# Substitutions in a minibinder against an Enterobacterales tail assembly chaperone

Target, the tail assembly chaperone: MATKFTLNPKPTFKLSVSIPRPGEDDGVVTLIVRHKTRKQLKDMEDNLKRAAELVDGSADQVDAPLNYLAEIIESWNIDSEYNRDNLALLLENYPRAFDSIVSAYTKELYAVREKNS

Starting minibinder, 92 residues: PTEEEKKALEEFLEESEKIISEILGEEAFEVFKSAIRSSPIDFESVLKVLNSFLSAADEKDLGKMPAERSVEFRYKMWLALLRFLEKLEEAS

Structure prediction before any mutation:
């Protein structure tokens, strides 16, 4: 029974993300992601901006994108446990993962659809 | 496109100039600017241009730099794009 429209959106939804891989075809992962309101997104963006200013040129700058993604992702279908250490490893091994995930999330959340990929 | 939409795009280009020119150089920004100005003024079209630009940059300077600098560049560009989206929504 998934047809009833309500004021309270589902707390999570499924998101497929195509992540570029060096020397290979894109890898497709499935995430369970959290619904965020406009205000929650704004707060997350402000936090990311604040962190980016603090970590500019720092060896520790991966924390800001990790915090942003951790607000979005509840779980994934990757063959490793979803936790902060493995999320950090994902970004270390696949730097394009950050922009791939956030662009897919934002498109889905704002109901922006492409006709072709 | 409305005047508000044009303003939002120009502000996005101003932010992008600072980020791209500092990390990839002015020539890279000129390529990006030309592609952006040739695209429709909407989130999806600008995102497509950004993704194409990132793919091309990955084959050159962006893909050869340390991962932490590459990630820093990417989330700065993402922030600029999110501010553009906000301004487009305010304009609608």
């Amino acid at each position: 029974m998934a047809t009833k429209f309500t004021l309270n959106p589902k707390p999570t939804f499924k998101l497929s993300v195509s992540i570029p891989r060096p020397g290979e075809d894109d890898g497709v992962v499935t995430l369970i992601v959290r619904h965020k309101t406009r205000k929650q997104l704004k707060d997350m963006e402000d936090n990311l901006k604040r962190a980016a200013e603090l970590v500019d040129g720092s060896a520790d700058q991966v924390d800001a994108p990790l915090n942003y993604l951790a607000e979005i992702i509840e779980s994934w279908n990757i063959d490793s446990e979803y936790n902060r250490d493995n999320l950090a490893l994902l970004l270390e091994n696949y730097p394009r993962a950050f922009d791939s995930i956030v662009s897919a999330y934002t498109k889905e959340l704002y109901a922006v659809r492409e006709k072709n990929s | 496109p409305t005047e508000e939409e044009k303003k939002a795009l120009e502000e996005f280009l101003e932010e992008s100039e600072k980020i791209i020119s500092e990390i990839l150089g002015e020539e890279a920004f000129e390529v990006f600017k030309s592609a952006i100005r040739s695209s429709p003024i909407d989130f999806e079209s600008v995102l497509k241009v950004l993704n194409s630009f990132l793919s091309a940059a990955d084959e050159k300077d962006l893909g050869k730099m340390p991962a932490e600098r590459s990630v820093e560049f990417r989330y700065k560009m993402w922030l600029a794009l999110l501010r553009f989206l906000e301004k487009l929504e305010e304009a609608s």

The site was a largely helical surface of the target, where nonpolar L48, P65, F98 and V102 lay among charged residues such as R38, K42, E45, R96 and D99. The binder met it mainly with helix 4, supported by helix 3. All structures and outcomes were predicted from models of the two proteins together, and none was measured.

## L82T+L85H

The L82T+L85H mutant ranked lower than the starting design. Both leucines sat in binder helix 4, L82 against target E45 and L85 against target Y110. With polar residues in their place, the binder could not be placed reliably, and the effects of the two substitutions could not be separated.

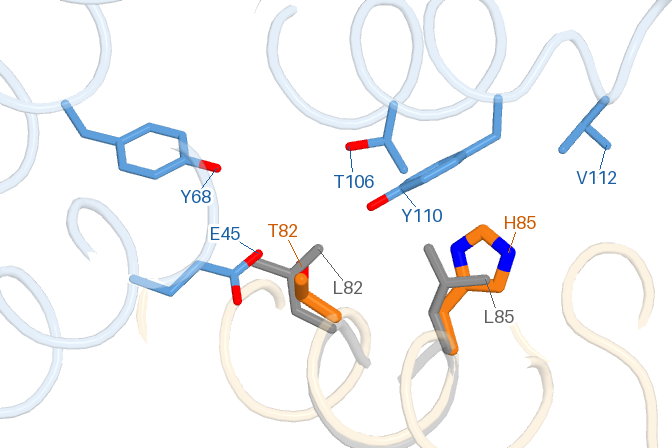
L82T+L85H near target E45, Y68 and Y110, with old side chains in gray, new ones in orange and target residues in blue. The close-ups each come from a single predicted structure, whose polar contacts are dashed; the text counts only contacts that most of the models share.

## E44H+E89A

E44H+E89A also ranked below the start. Binder E44, in helix 3, had formed a salt bridge with target K107, while E89, in helix 4, had paired with target R38 and rested on Y110. The mutant's binding mode was uncertain. Losing either charge pair might have been responsible.

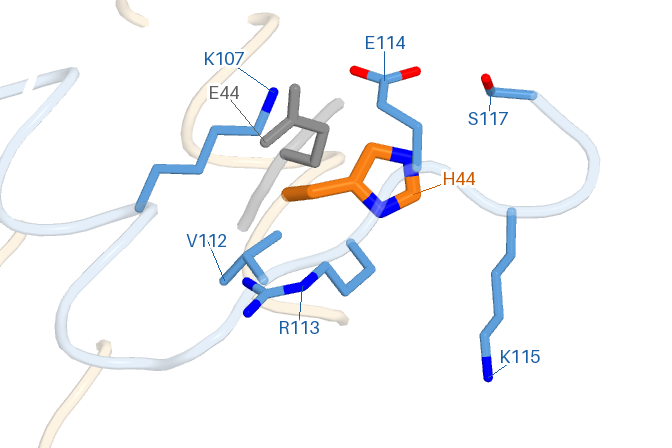
E44H with target K107, V112 and E114.

## S70K+L82I

Combining S70K with L82I lowered the rank. In helix 4, binder S70 had only grazed target P95, whereas L82 had lain against target E45. Isoleucine keeps leucine's size but branches nearer the backbone, and lysine adds length and charge. No dependable complex emerged to show which mattered.

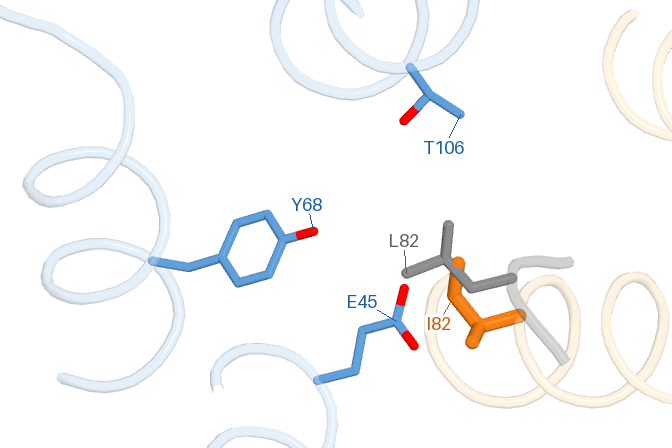
L82I beside target E45, Y68 and T106.

## L82K

L82K alone ranked lower than the start. Lysine could in principle have paired with target E45, the acid that the leucine had touched, but the model gave no trustworthy arrangement. A positive charge at this position was evidently not sufficient.

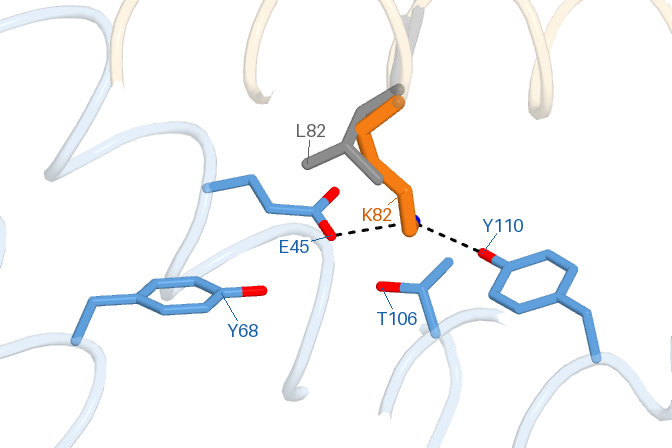
L82K with target E45, Y68, T106 and Y110.

## L82A

The L82A mutant fell below the starting design too. Alanine was probably too short to maintain the leucine's contact with target E45, although the binder's placement was too uncertain to confirm this.

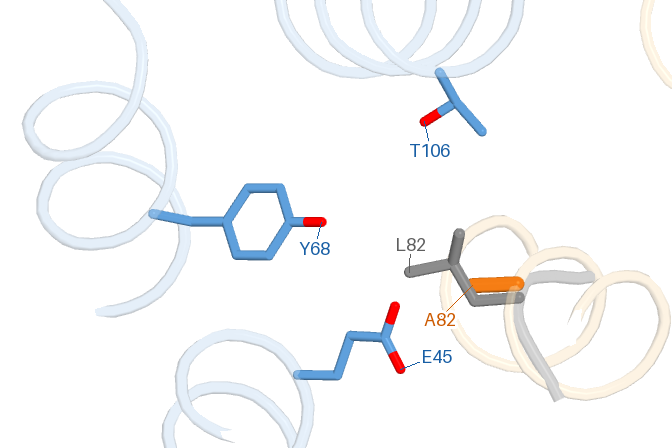
L82A laid onto the earlier design's pose, near target E45, Y68 and T106.

## L82T

On its own, L82T ranked lower, and the start remained the best design so far. The leucine's packing against target E45 gave way to an unresolved interface. Threonine is short and suits helices poorly, and it could have accounted for the L82T+L85H result without any effect from histidine.

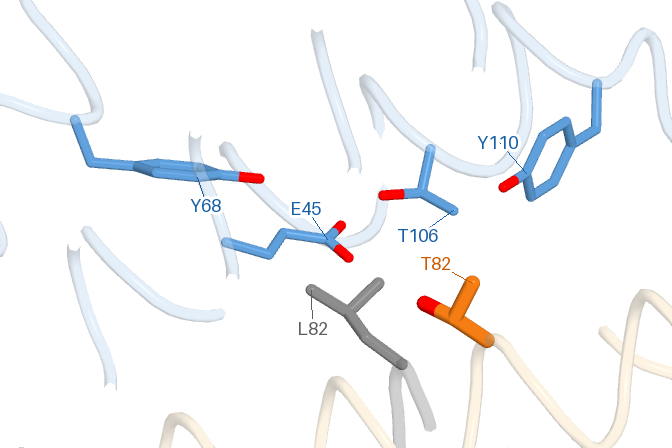
L82T among target E45, Y68, T106 and Y110.

## L82R

L82R ranked far higher than the start and became the best design so far. Where leucine had set a nonpolar side chain against target E45, arginine formed a salt bridge. Elsewhere, binder V71 gained packing with target L91, R74 with target D99, and Y75 with target Y68. Binder E72 no longer lay near the like-charged target D56, while binder L47 and Y75 lost contact with target S103 and A52, respectively.

Because lysine had lowered the rank, the benefit probably depended on arginine's longer reach and its flat guanidinium group, which can engage both oxygens of a carboxylate.

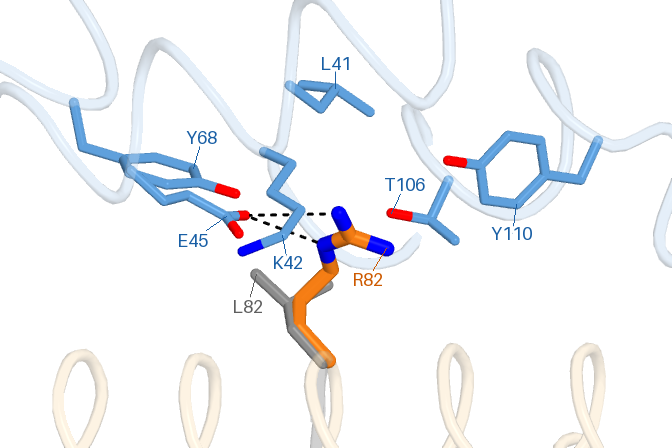
L82R with target L41, K42, E45 and Y68.

## S70L

Added to the L82R design, S70L ranked far lower. The serine had barely reached target P95, and the leucine mutant could not be positioned with confidence. A small polar residue may have suited this edge of the interface, but so light a contact did not explain the size of the drop.

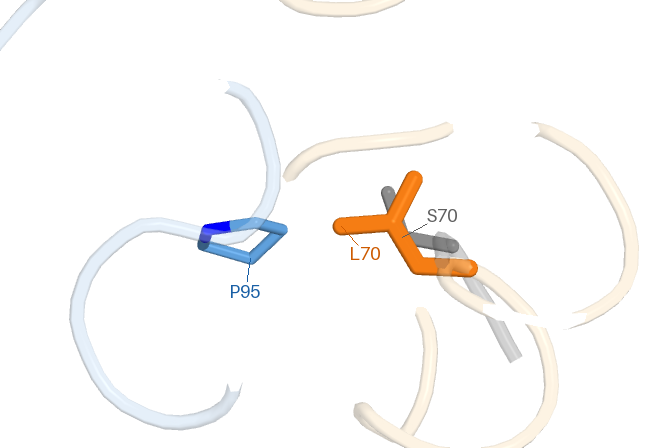
S70L laid onto the earlier design's pose, beside target P95.

## E30N

E30N ranked about level with the L82R design and was not kept. Neither side chain at this helix 2 position made a lasting contact with the target, which was consistent with the neutral result. Binder R82 gained packing against target E45, to no evident advantage.

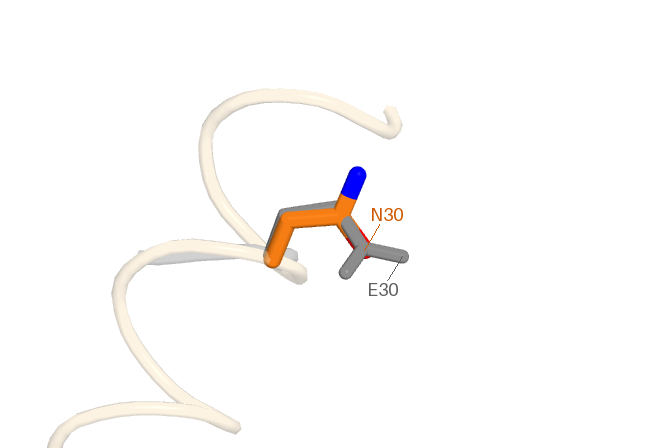
E30N with the old binder laid onto the new pose and no target residue near enough to draw.

## E72N

E72N raised the rank, making E72N+L82R the best design so far. In helix 4, the glutamate had brushed target P65, and the asparagine lightly touched both Q61 and P65. In helix 3, binder F43 gained packing with target K107 and Y110, and binder N51 formed a hydrogen bond to target S103. Binder W78 lost its contacts with target Y68 and T106.

Removing a negative charge near the acidic loop around target D56 may have helped. That close approach had already disappeared with L82R, however, so the cause remained uncertain.

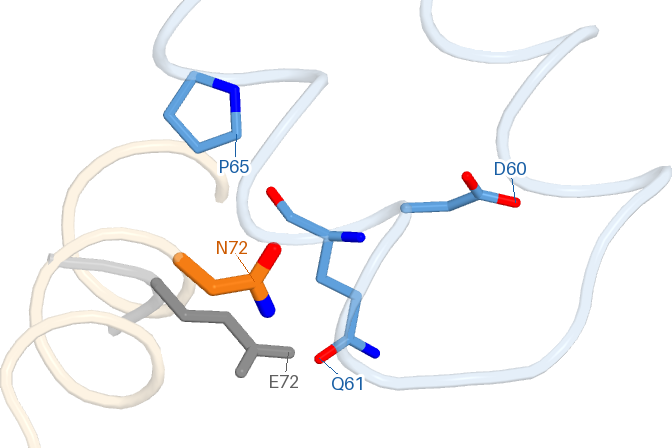
E72N near target D60, Q61 and P65.

## V71I+W78K

V71I+W78K ranked far below E72N+L82R. Binder V71 had nestled among target P65, L91, P95 and F98. Binder W78 had covered target F98, V102 and S103 and hydrogen-bonded to D99. No reliable complex was obtained for the mutant. Replacing a broad ring with a charged chain over nonpolar surface was a plausible cause, though crowding by isoleucine could also have contributed.

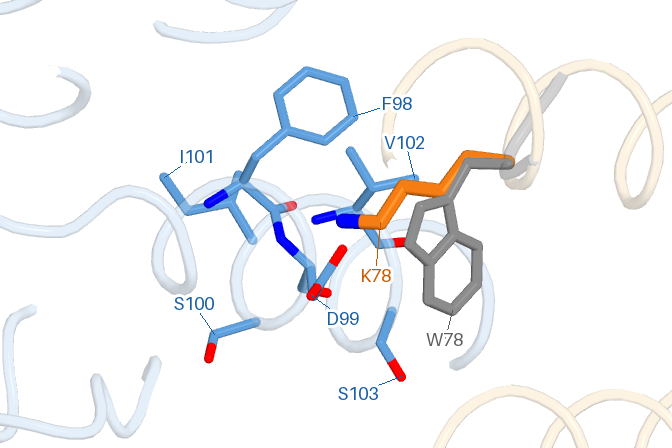
W78K laid onto the earlier design's pose, with target F98, D99, V102 and S103.

## D58Q+R82N

The D58Q+R82N mutant ranked lower than the best design so far. In binder helix 3, Q58 still lay against target R96 but lacked the aspartate's salt bridge. Binder N82 hydrogen-bonded to target E45 and Y68, replacing the arginine's salt bridge to E45 and its packing with L41. The helix 3 contacts gained with E72N also disappeared, while those of binder W78 returned. Neutral amides appeared to be poor substitutes for charge pairs, although neither substitution was tested alone.

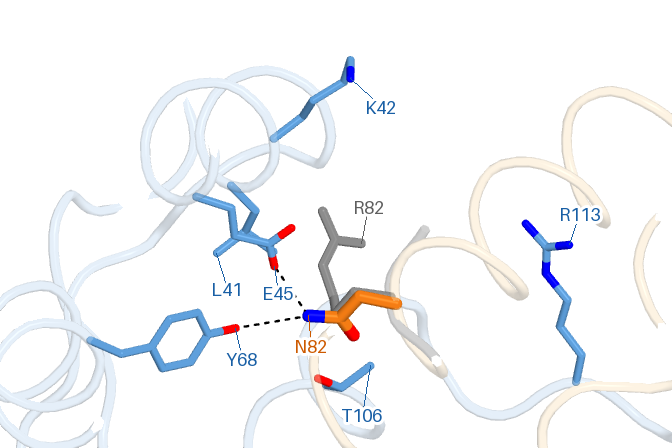
R82N with target L41, E45 and Y68.

## R74W+E86D

R74W+E86D ranked far lower than E72N+L82R. In helix 4, binder R74 had stretched across target P95, R96 and F98 and formed a salt bridge with D99. Further along, binder E86 had paired with target R38 and R113. The mutant settled into no convincing position on the target. Tryptophan has no charge to offer D99, and the shorter aspartate may have fallen short of the target's arginines, so either substitution or both could have caused the drop.

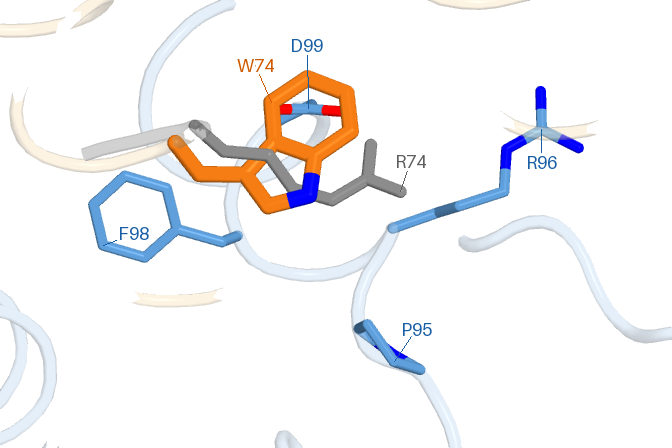
R74W laid onto the earlier design's pose, with target P95, R96, F98 and D99.

## S70V

With S70V, the design ranked far lower. Valine made no persistent target contact where serine had skimmed target P95. Binder F43 lost target K107 and Y110, and binder N51 lost its hydrogen bond to target S103, although W78 regained target T106. Together with S70L, this suggested that larger nonpolar residues were unfavorable here, for reasons the local contacts did not reveal.

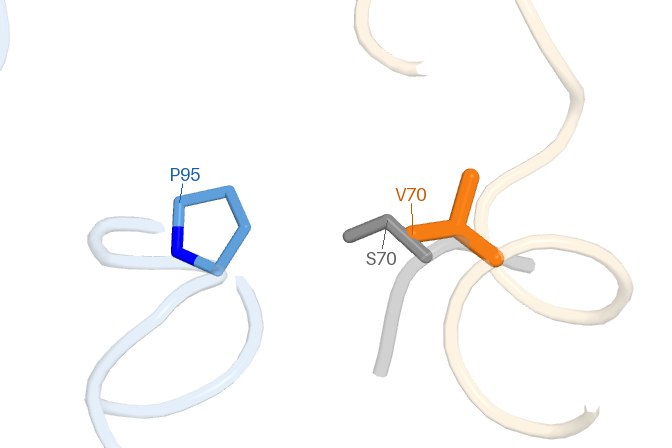
S70V beside target P95.

## R82P

R82P lowered the rank, leaving E72N+L82R as the best design so far. Proline only just reached target E45, whereas arginine had formed a salt bridge with it and rested against target L41. The missing charge pair was a likely cause. Proline also lacks the backbone amide hydrogen that holds a helical turn together, so it may have strained helix 4.

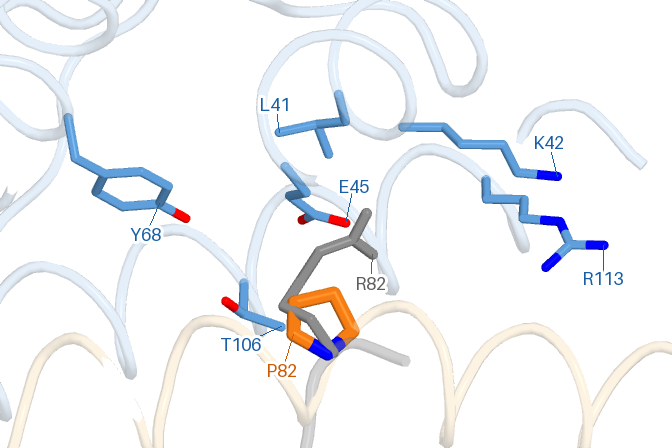
R82P with target L41, K42, E45 and Y68.

## Y75F+R83K

The Y75F+R83K mutant ranked higher, and both helix 4 substitutions joined E72N and L82R in the best design so far. Binder F75 kept the tyrosine's packing with target A64, P65, Y68 and F98 and extended it to L48 and A52. Neither arginine nor lysine at position 83 touched the target consistently. Elsewhere, binder K76 met target A52, and binder E15, in helix 1, formed a salt bridge with target K49 while approaching the like-charged E53. Binder F43 lost contact with target K107 and Y110, as did binder V71 with target F98.

Without its hydroxyl, the ring may have fitted this largely nonpolar pocket better. The substitutions were not tested separately, however, and an indirect contribution from R83K remained possible.

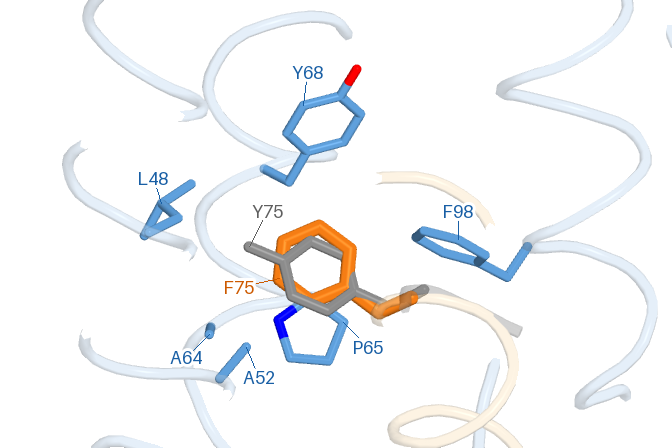
Y75F among target L48, A52, A64, P65, Y68 and F98.

## W78T+L85H

W78T+L85H fell far below the best design so far. Binder W78 had hydrogen-bonded to target Y68 and spread over Y68, F98, V102, S103 and T106, but threonine retained only the packing with Y68. Binder H85 still lay against target Y110, as the leucine had. Binder F75 lost target L48, and binder R74 lost target P95 and drew close to the like-charged R96. New packing of binder A67 with target P95, and of binder R82 with target L41, did not compensate.

Losing the tryptophan ring was the likelier cause, in keeping with V71I+W78K, although no single substitution confirmed it.

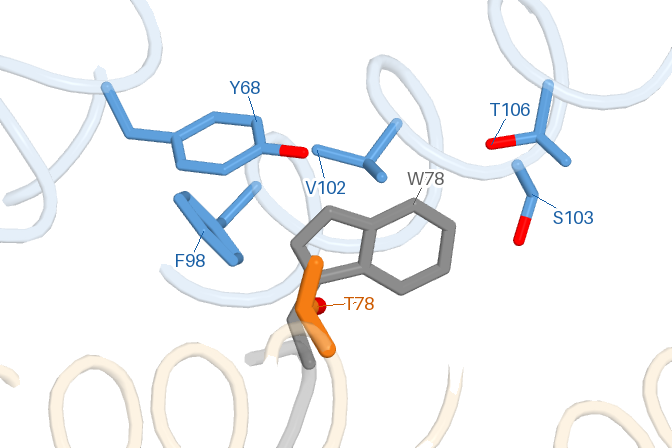
W78T with target Y68, F98, V102, S103 and T106.

## E72N+Y75F+L82R+R83K

The best design overall carried E72N+Y75F+L82R+R83K. It ranked far higher than the start, and its interface was predicted with confidence.

Final minibinder: PTEEEKKALEEFLEESEKIISEILGEEAFEVFKSAIRSSPIDFESVLKVLNSFLSAADEKDLGKMPAERSVNFRFKMWLALRKFLEKLEEAS

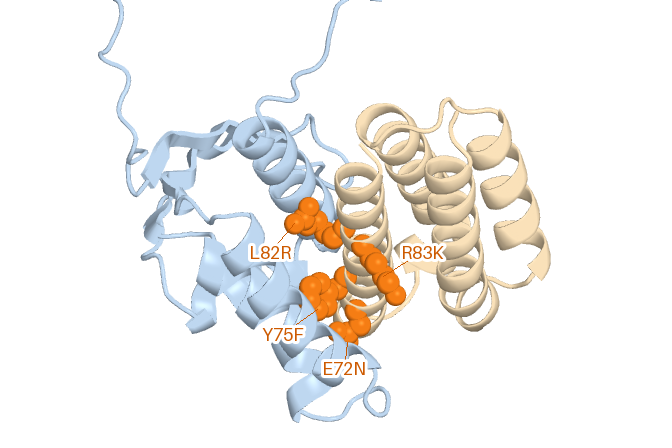
The whole final complex, with the target in pale blue, the binder in pale orange and the side chains that differ from the start as orange spheres.

The predictions favored a binder whose helix 4 presented a nonpolar center flanked by matched charges. At the center, binder V71 lay against target P65, L91 and P95, F75 occupied the pocket lined by target L48, Y68 and F98, and the broad ring of W78 covered target F98, V102 and T106. The clearest preference was for arginine at binder position 82, opposite target E45. Binder D58, R74, E86 and E89 supplied further salt bridges to target R96, D99, K42 and R38, respectively, while binder F43, L47 and L85 added nonpolar contacts. At the rim, the models preferred neutral asparagine to glutamate at binder position 72, and a small serine at 70.

The predictions disfavored leucine or valine at position 70, and lysine, alanine, threonine or proline at 82. Mutants that replaced binder W78 or altered the salt-bridging residues around it also ranked lower, although outside position 82 that evidence came only from paired substitutions.